The target is a gamma-butyrobetaine hydroxylase-like N-terminal domain-containing protein from Verrucomicrobiota.

Target sequence: MKPTDIQIIGEEMAIKWDNGDESFVRLAKLRKACPCAGCKGEMDVMGNLYKGPDRPYKLSSFRIRTIKYVGGYAIQPTWEDDHSSGLFAFDYLRAVADSPGDE

Starting nanobody binder, numbered sequentially along its chain: EVQLVESGGGLVQPGGSLTLSCAASGFDVSRATMAWYRQAPGKKRELVAGIYTYGSTKYMDSVKGRFTISRDNAKNSVYLQMNSLRAEDTAVYYCATEYWDRTETELVLEDLWGQGTLVTVSS

The predicted pose of the binder on its target:
Amino acid sequence: MKPTDIQIIGEEMAIKWDNGDESFVRLAKLRKACPCAGCKGEMDVMGNLYKGPDRPYKLSSFRIRTIKYVGGYAIQPTWEDDHSSGLFAFDYLRAVADSPGDE
Amino acid sequence: EVQLVESGGGLVQPGGSLTLSCAASGFDVSRATMAWYRQAPGKKRELVAGIYTYGSTKYMDSVKGRFTISRDNAKNSVYLQMNSLRAEDTAVYYCATEYWDRTETELVLEDLWGQGTLVTVSS
Repeated sequence: MKPTDIQIIGEEMAIKWDNGDESFVRLAKLRKACPCAGCKGEMDVMGNLYKGPDRPYKLSSFRIRTIKYVGGYAIQPTWEDDHSSGLFAFDYLRAVADSPGDE
Repeated sequence: EVQLVESGGGLVQPGGSLTLSCAASGFDVSRATMAWYRQAPGKKRELVAGIYTYGSTKYMDSVKGRFTISRDNAKNSVYLQMNSLRAEDTAVYYCATEYWDRTETELVLEDLWGQGTLVTVSS
């Protein structure tokens, strides 16, 4: 399942999927769900969570400058704070967009 | 070449109604997301209403049920119908779009703003 259209109004991304479904996700939620090592941490070979420092967010952290489609399986946003290391595979993107909010 | 022009602002009494218009040139409003923002004195600019290319709409909570965004593709225009106006709706209202510059592998966001139209709600 992959996105056929992505649109942004204000602080919300709308995603149309190839099966006709639509998802709506706030940009802040998407940024906080960034799967890169700096945002999510990493597991070592013993299963211990190793997480880098919490990053300070700014207003620019929650605005997208570009979205790159990667290999037909993911999107890679570049945020206006220059963060671009997160690769959102389409199944993960759908799961984040459709999950209950992290308030 | 690419331009948004707002009109329809003015002075109106509380409880009154006003329709804002946004005429677009240089692009097709049916292929862009369109939105209305407002900025009151001493406040930050805030999203009021938006309309996606496929017709879905969104509104800020304080205007739900009072304001309606719509699009007229034949006139290449977007409207904001404002009913039951209150003093706190006083602001400069801006029409905006987030125009995507698309390639096969990349989307690049570009946005465009109008000059604004003043709405004053006062008795």

Every structure and outcome here comes from computer prediction rather than measurement.

Problem: Consider Thr33 to Ala in the binder's CDR1, where the threonine rests against the target's Gln7 and Ile9. Is it worth it?

Solution: Probably, yes. A gain in binding is predicted, and the swap is kept. Alanine holds both contacts, though binder Tyr54 leaves Gln7. A smaller side chain may fit more easily against this strand.

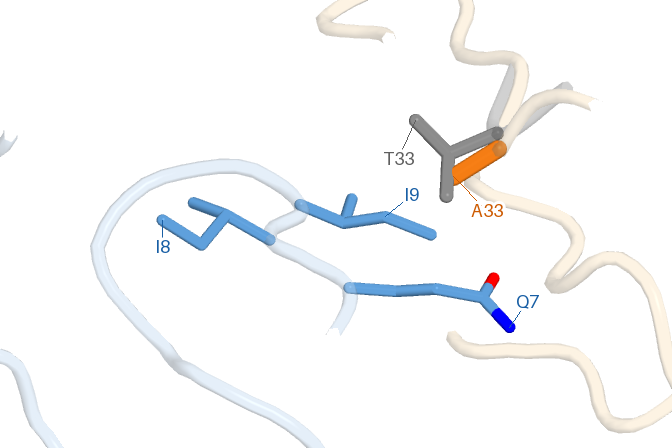
Thr33 (gray) to Ala (orange), with the target's Gln7, Ile8 and Ile9 in blue. Only one of the repeated predictions is pictured each time, with dashes for its possible hydrogen bonds; the text follows the consensus of the predictions, so the two can differ.

Problem: Binder Ala33 now touches the target's Gln7 and Ile9. True or false: relative to the best design so far, Ala33 to Leu favors binding.

Solution: False; it is predicted to disfavor binding strongly, so alanine stays. No reliable bound arrangement emerges, perhaps because leucine needs more room than the strand allows.

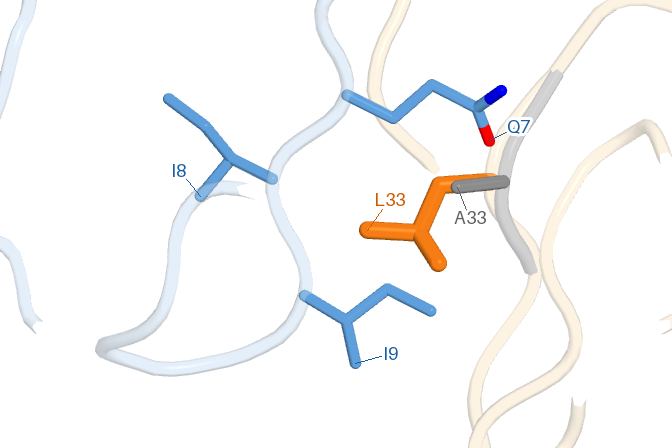
Ala33 to Leu, overlaid on the earlier pose beside target Gln7, Ile8 and Ile9.

Problem: Tyr52, in the binder's CDR2, lies across the target's Gln7, Ile9, Ala14 and Phe24. Tyr52 to Glu would impair recognition. True?

Solution: True, predicted recognition is badly impaired, and tyrosine stays. The mutant cannot be confidently placed on the target. A charged carboxylate is probably a poor substitute for a ring on this largely nonpolar patch.

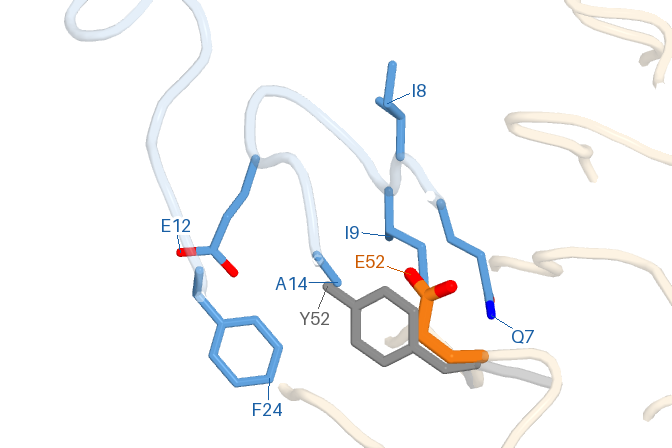
Tyr52 to Glu, overlaid on the earlier pose near target Gln7, Ile9, Ala14 and Phe24.

Problem: Binder Ala35 only grazes the target's Ile9. Does Ala35 to Val improve complementarity?

Solution: No, modelled binding worsens, and the swap is dropped. Valine does pack against Ile9, but binder Tyr37 loses its hydrogen bond to the backbone of target Gly10. The added bulk may nudge that loop away.

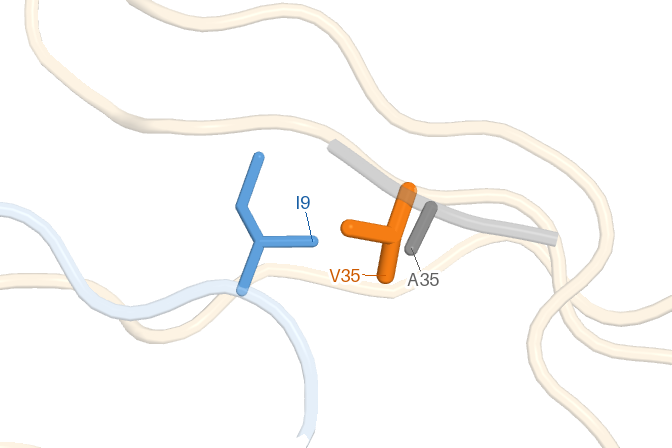
Ala35 to Val, beside target Ile9.

Problem: Thr105, in the binder's CDR3, shares a backbone hydrogen bond with the target's Tyr69. Would Thr105 to Arg make binding worse or better?

Solution: Neither, by prediction, so threonine remains. The backbone bond persists, and binder Tyr52 gains a hydrogen bond to target Glu12. A contact made through the main chain probably depends little on the side chain.

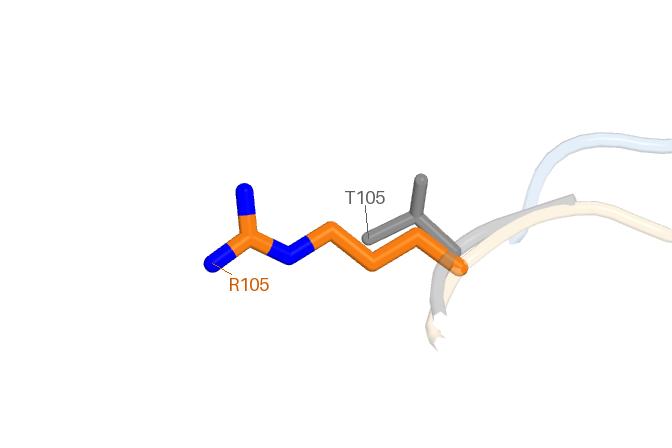
Thr105 to Arg, with no target residue near enough to draw.

Problem: Binder Leu109 pairs its backbone with that of the target's Arg65. Is the Leu109 to Ile mutant predicted to be the better binder?

Solution: No, it is predicted to be comparable, and leucine stays. Isoleucine keeps the pairing and touches target Ile64, while binder Trp100 reaches target Gln7. These similar hydrophobic residues seem to serve the backbone pairing equally well.

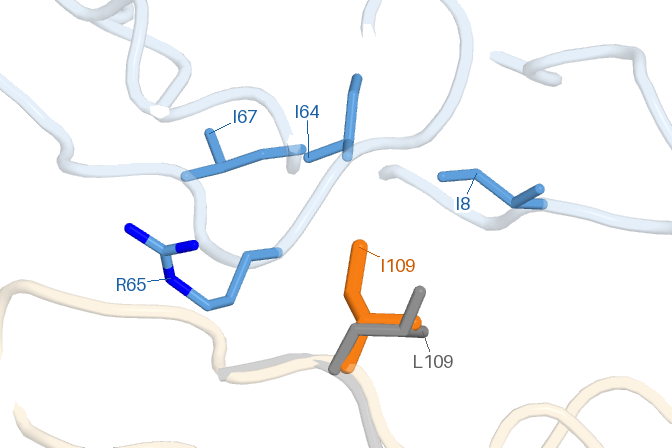
Leu109 to Ile, among target Ile8, Ile64, Arg65 and Ile67.

Problem: Take Ala33 to Tyr, at the binder position facing the target's Gln7 and Ile9. Is it worth making?

Solution: Probably not; binding is predicted to fall sharply, and alanine is retained. No dependable complex is found. With alanine ahead of threonine, and leucine and tyrosine far behind, space looks like the constraint.

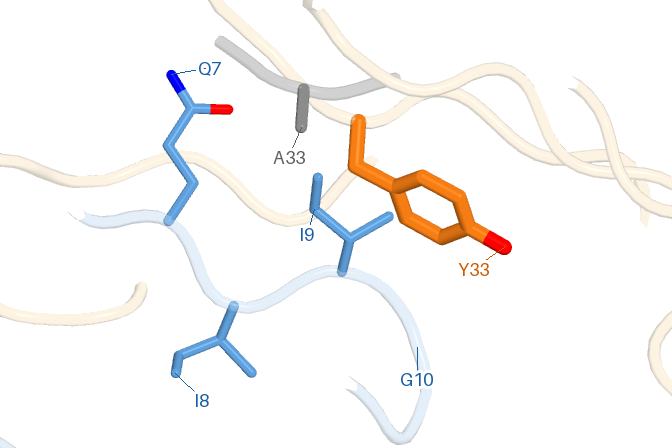
Ala33 to Tyr, with target Gln7, Ile8, Ile9 and Gly10.

Problem: Binder Ser56 just brushes the target's Glu22. True or false: Ser56 to Thr favors binding.

Solution: True, and the predicted gain is large, making this the best design so far. Threonine hydrogen-bonds to Glu22 and leans on target Phe24. Its extra methyl group plausibly adds packing while orienting the hydroxyl. Other contacts shift too: binder Tyr52 and Glu106 gain hydrogen bonds to target Glu12 and Thr66 respectively, binder Lys58 trades target Ile9 for Phe24, and binder Thr105 loses its backbone bond.

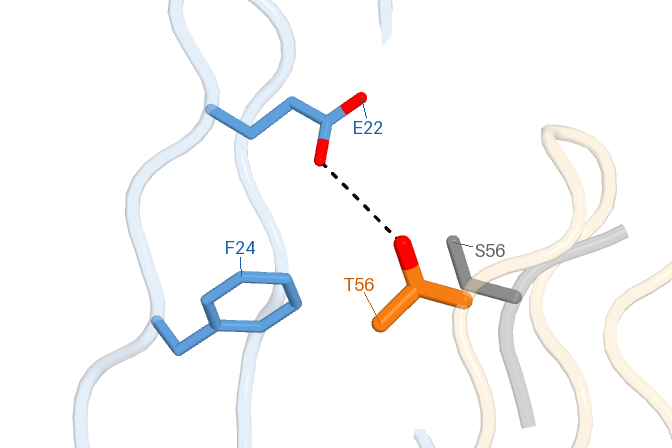
Ser56 to Thr, beside target Glu22 and Phe24.

Problem: Binder Glu98 skims the target's Ile8, Ile9 and Gly10. Glu98 to Ile would impair recognition. True?

Solution: True, recognition is predicted to suffer greatly, so glutamate stays. Isoleucine packs against Ile8, but the binder loses the contact of Lys58 with target Phe24 and the bond from Glu106 to target Thr66. Other CDR3 contacts form, so the contacts alone do not explain so large a drop.

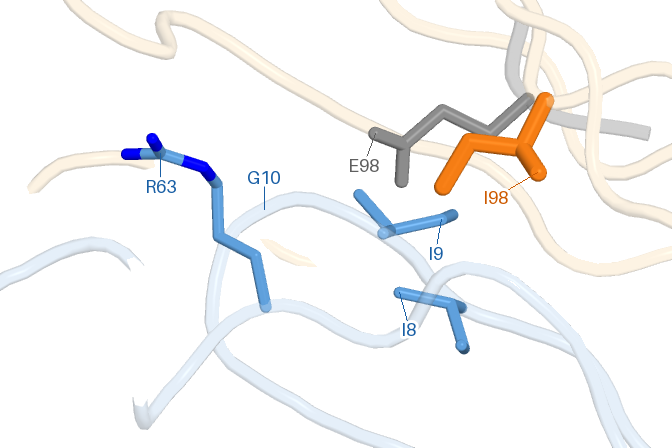
Glu98 to Ile, with target Ile8, Ile9, Gly10 and Arg63.

Problem: Binder Thr53 touches and hydrogen-bonds to the target's Gln7, while binder Leu109 touches target Ile8 and pairs with the Arg65 backbone. Do Thr53 to His and Leu109 to Tyr together improve complementarity?

Solution: No, computed binding is much worse, and neither is kept. Histidine reaches target Asp5 but gives up the side-chain bond to Gln7. Tyrosine keeps the pairing but leaves Ile8, and binder Trp100 loses its bond to the backbone of target Ile6. Either ring may be too bulky; their effects cannot be separated.

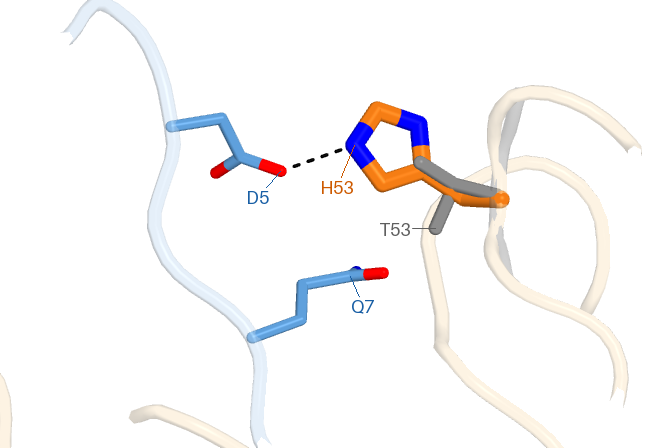
Thr53 to His, beside target Asp5 and Gln7.

Problem: Binder Ala35 has only a glancing contact with the target's Ile9. Would Ala35 to Leu make binding worse or better?

Solution: Far worse, by prediction, so alanine remains. The mutant finds no convincing position on the target. As with valine, crowding near Ile9 is the likely cause.

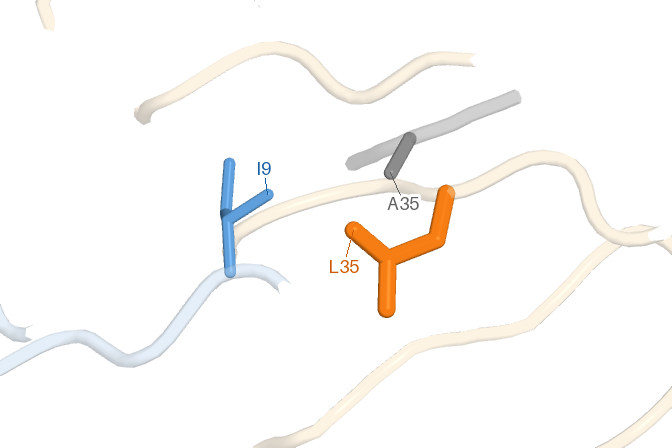
Ala35 to Leu, beside target Ile9.

Problem: Binder Tyr52 covers the target's Gln7, Ile9, Ala14 and Phe24, and now hydrogen-bonds to its Glu12. Is the Tyr52 to Phe mutant predicted to be the better binder?

Solution: No, it is predicted to be worse and is set aside. Phenylalanine preserves the ring's packing but cannot bond to Glu12, which suggests that the hydroxyl contributes too.

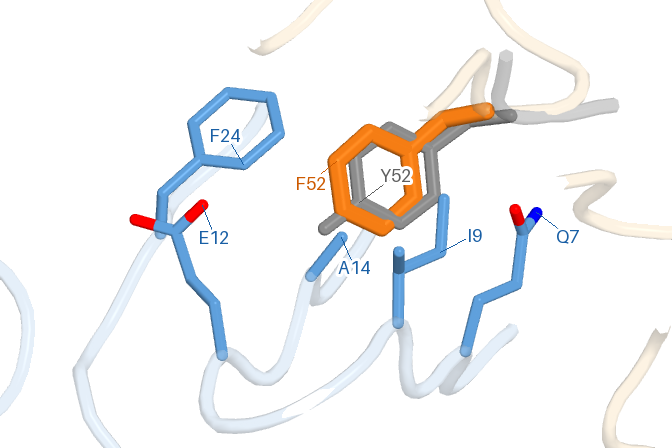
Tyr52 to Phe, among target Gln7, Ile9, Glu12, Ala14 and Phe24.

Problem: Binder Trp100 sits against the target's Ile8 and Ile67 and hydrogen-bonds to its Ile6 backbone. Is Trp100 to Val worth it?

Solution: Probably not; binding is expected to fall, and tryptophan stays. Valine makes no lasting contact with the target, and binder Thr56 and Lys58 both leave target Phe24. Valine lacks the indole's hydrogen-bond donor and is probably too short to bridge the two strands.

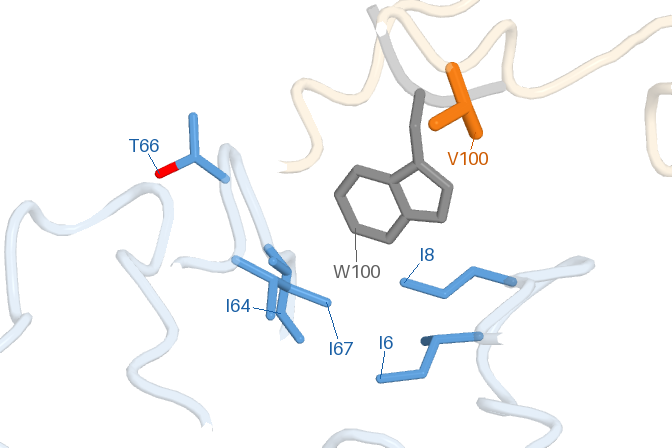
Trp100 to Val, with target Ile6, Ile8 and Ile67.

Problem: Binder Thr53 bonds to the target's Gln7, and binder Tyr54 rests on target Glu22 and Phe24. True or false: Thr53 to Ser with Tyr54 to Trp favors binding.

Solution: True, predicted binding improves, and this mutant becomes the best design so far. Serine keeps the Gln7 bonds and adds one to target Asp5. Tryptophan spreads over the target's Asp5, Gln7, Ala14 and Lys16 and hydrogen-bonds to Glu22. This wider coverage may outweigh reduced packing on Phe24 and the lost bond from binder Tyr52 to target Glu12, though neither swap can be credited alone.

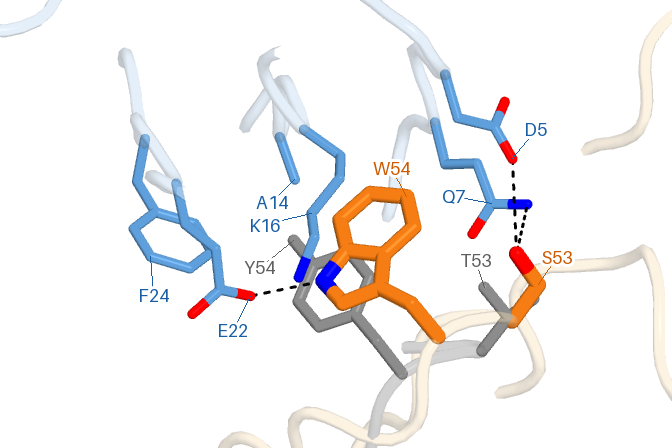
Thr53 to Ser and Tyr54 to Trp, with target Asp5, Gln7, Ala14, Lys16, Glu22 and Phe24.

Problem: Binder Trp54 now spans that patch, and binder Glu106 bonds to the target's Thr66 and touches its Lys68. Trp54 to Gln with Glu106 to Leu would impair recognition. True?

Solution: True, modelled recognition is severely impaired, and both swaps are dropped. Glutamine touches only target Glu22, and leucine only Lys68. Binder Ser53 and Thr56 also lose their respective bonds to target Asp5 and Glu22. Lost ring coverage, lost polar bonds or both could be responsible.

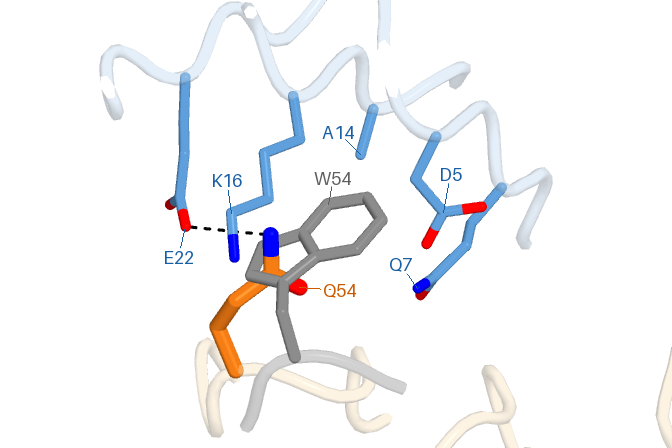
Trp54 to Gln, with target Asp5, Gln7, Ala14, Lys16 and Glu22.

Problem: Binder Glu98 now hydrogen-bonds to the backbone of the target's Gly10. Does Glu98 to Trp improve complementarity?

Solution: No, predicted binding is about the same, so glutamate remains. Tryptophan lies along target Ile8, Ile9 and Gly10, perhaps compensating for the Gly10 bonds lost here and at binder Tyr37. Since isoleucine fares so differently, shape may matter more than charge.

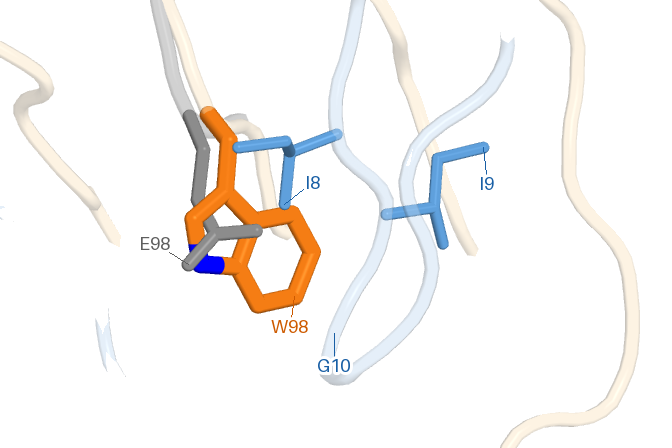
Glu98 to Trp, beside target Ile8, Ile9 and Gly10.

Problem: Binder Arg31 bonds through its backbone to the target's Gln7, and binder Ala35 scarcely meets target Ile9. Would Arg31 to Ser with Ala35 to Trp make binding worse or better?

Solution: Much worse, by prediction, and neither is kept. Serine preserves the backbone bond. Tryptophan presses on Ile9, while binder Tyr37 and Glu98 lose their bonds to target Gly10. Crowding at position 35 would match the earlier mutants, although this pair does not isolate it.

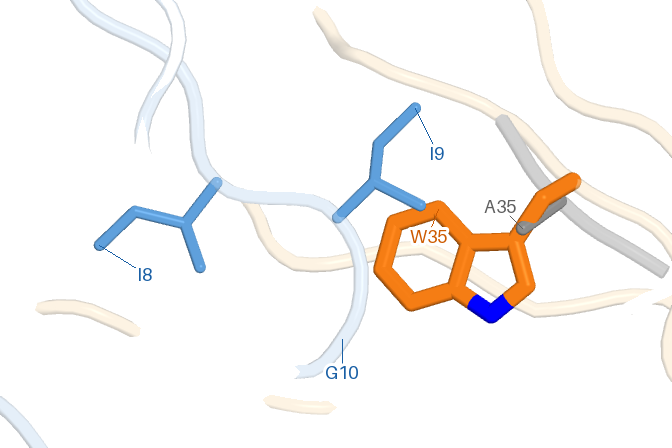
Ala35 to Trp, beside target Ile8, Ile9 and Gly10.

Problem: Binder Tyr52 still lies over the target's Gln7, Ile9, Ala14 and Phe24. Is the Tyr52 to Arg mutant predicted to be the better binder?

Solution: No, it is predicted to be far worse, and tyrosine stays. Arginine forms salt bridges with target Glu12 and Glu22 and still touches Ala14 and Phe24, but leaves Gln7 and Ile9. Pairing charges apparently cannot replace the aromatic packing.

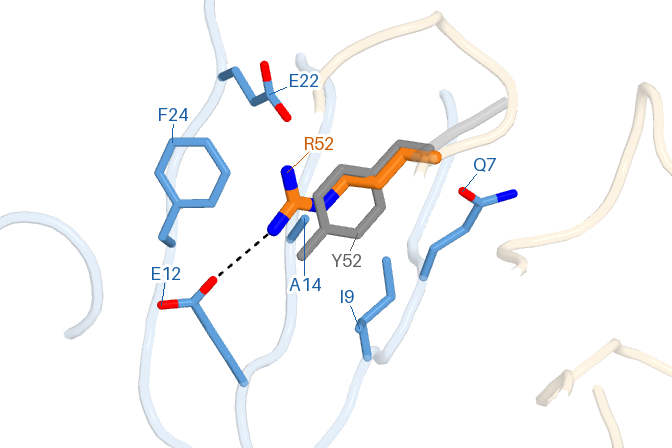
Tyr52 to Arg, among target Gln7, Ile9, Glu12, Ala14, Glu22 and Phe24.

The best design overall carries Thr33 to Ala, Thr53 to Ser, Tyr54 to Trp and Ser56 to Thr, and is predicted to bind far better than the starting nanobody.

Final sequence: EVQLVESGGGLVQPGGSLTLSCAASGFDVSRAAMAWYRQAPGKKRELVAGIYSWGTTKYMDSVKGRFTISRDNAKNSVYLQMNSLRAEDTAVYYCATEYWDRTETELVLEDLWGQGTLVTVSS

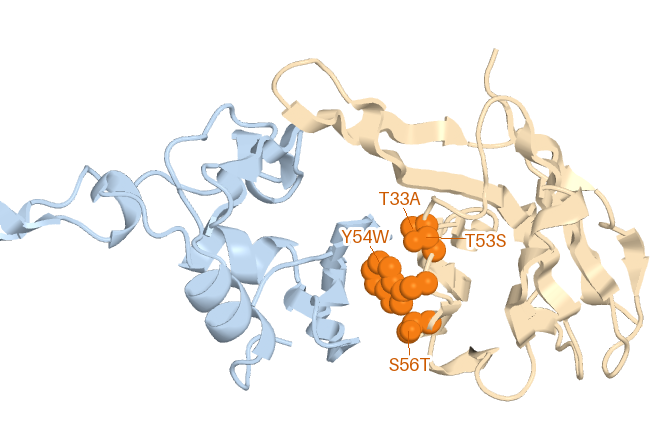
The final complex, with the target pale blue, the binder pale orange and the side chains changed from the start as orange spheres.

What, then, does this target want from a binder? Facing its Gln7 and Ile9, the predictions favor small side chains, with alanine at binder positions 33 and 35. In CDR2 they favor aromatic rings beside compact hydroxyl groups: tyrosine at 52 on the nonpolar patch, serine at 53 together with tryptophan at 54, and threonine at 56 bonding to target Glu22. In CDR3 they favor tryptophan at 100, bridging target Ile8 and Ile67, while binder Leu107 and Leu109 pair through their backbones with target Ile67 and Arg65. The binder tolerates arginine at 105, isoleucine at 109 and tryptophan at 98, without predicted gain.

The predictions disfavor bulk at binder positions 33 and 35, charge or loss of the hydroxyl at 52, isoleucine at 98 and valine at 100. They also disfavor histidine at 53 combined with tyrosine at 109, and glutamine at 54 combined with leucine at 106.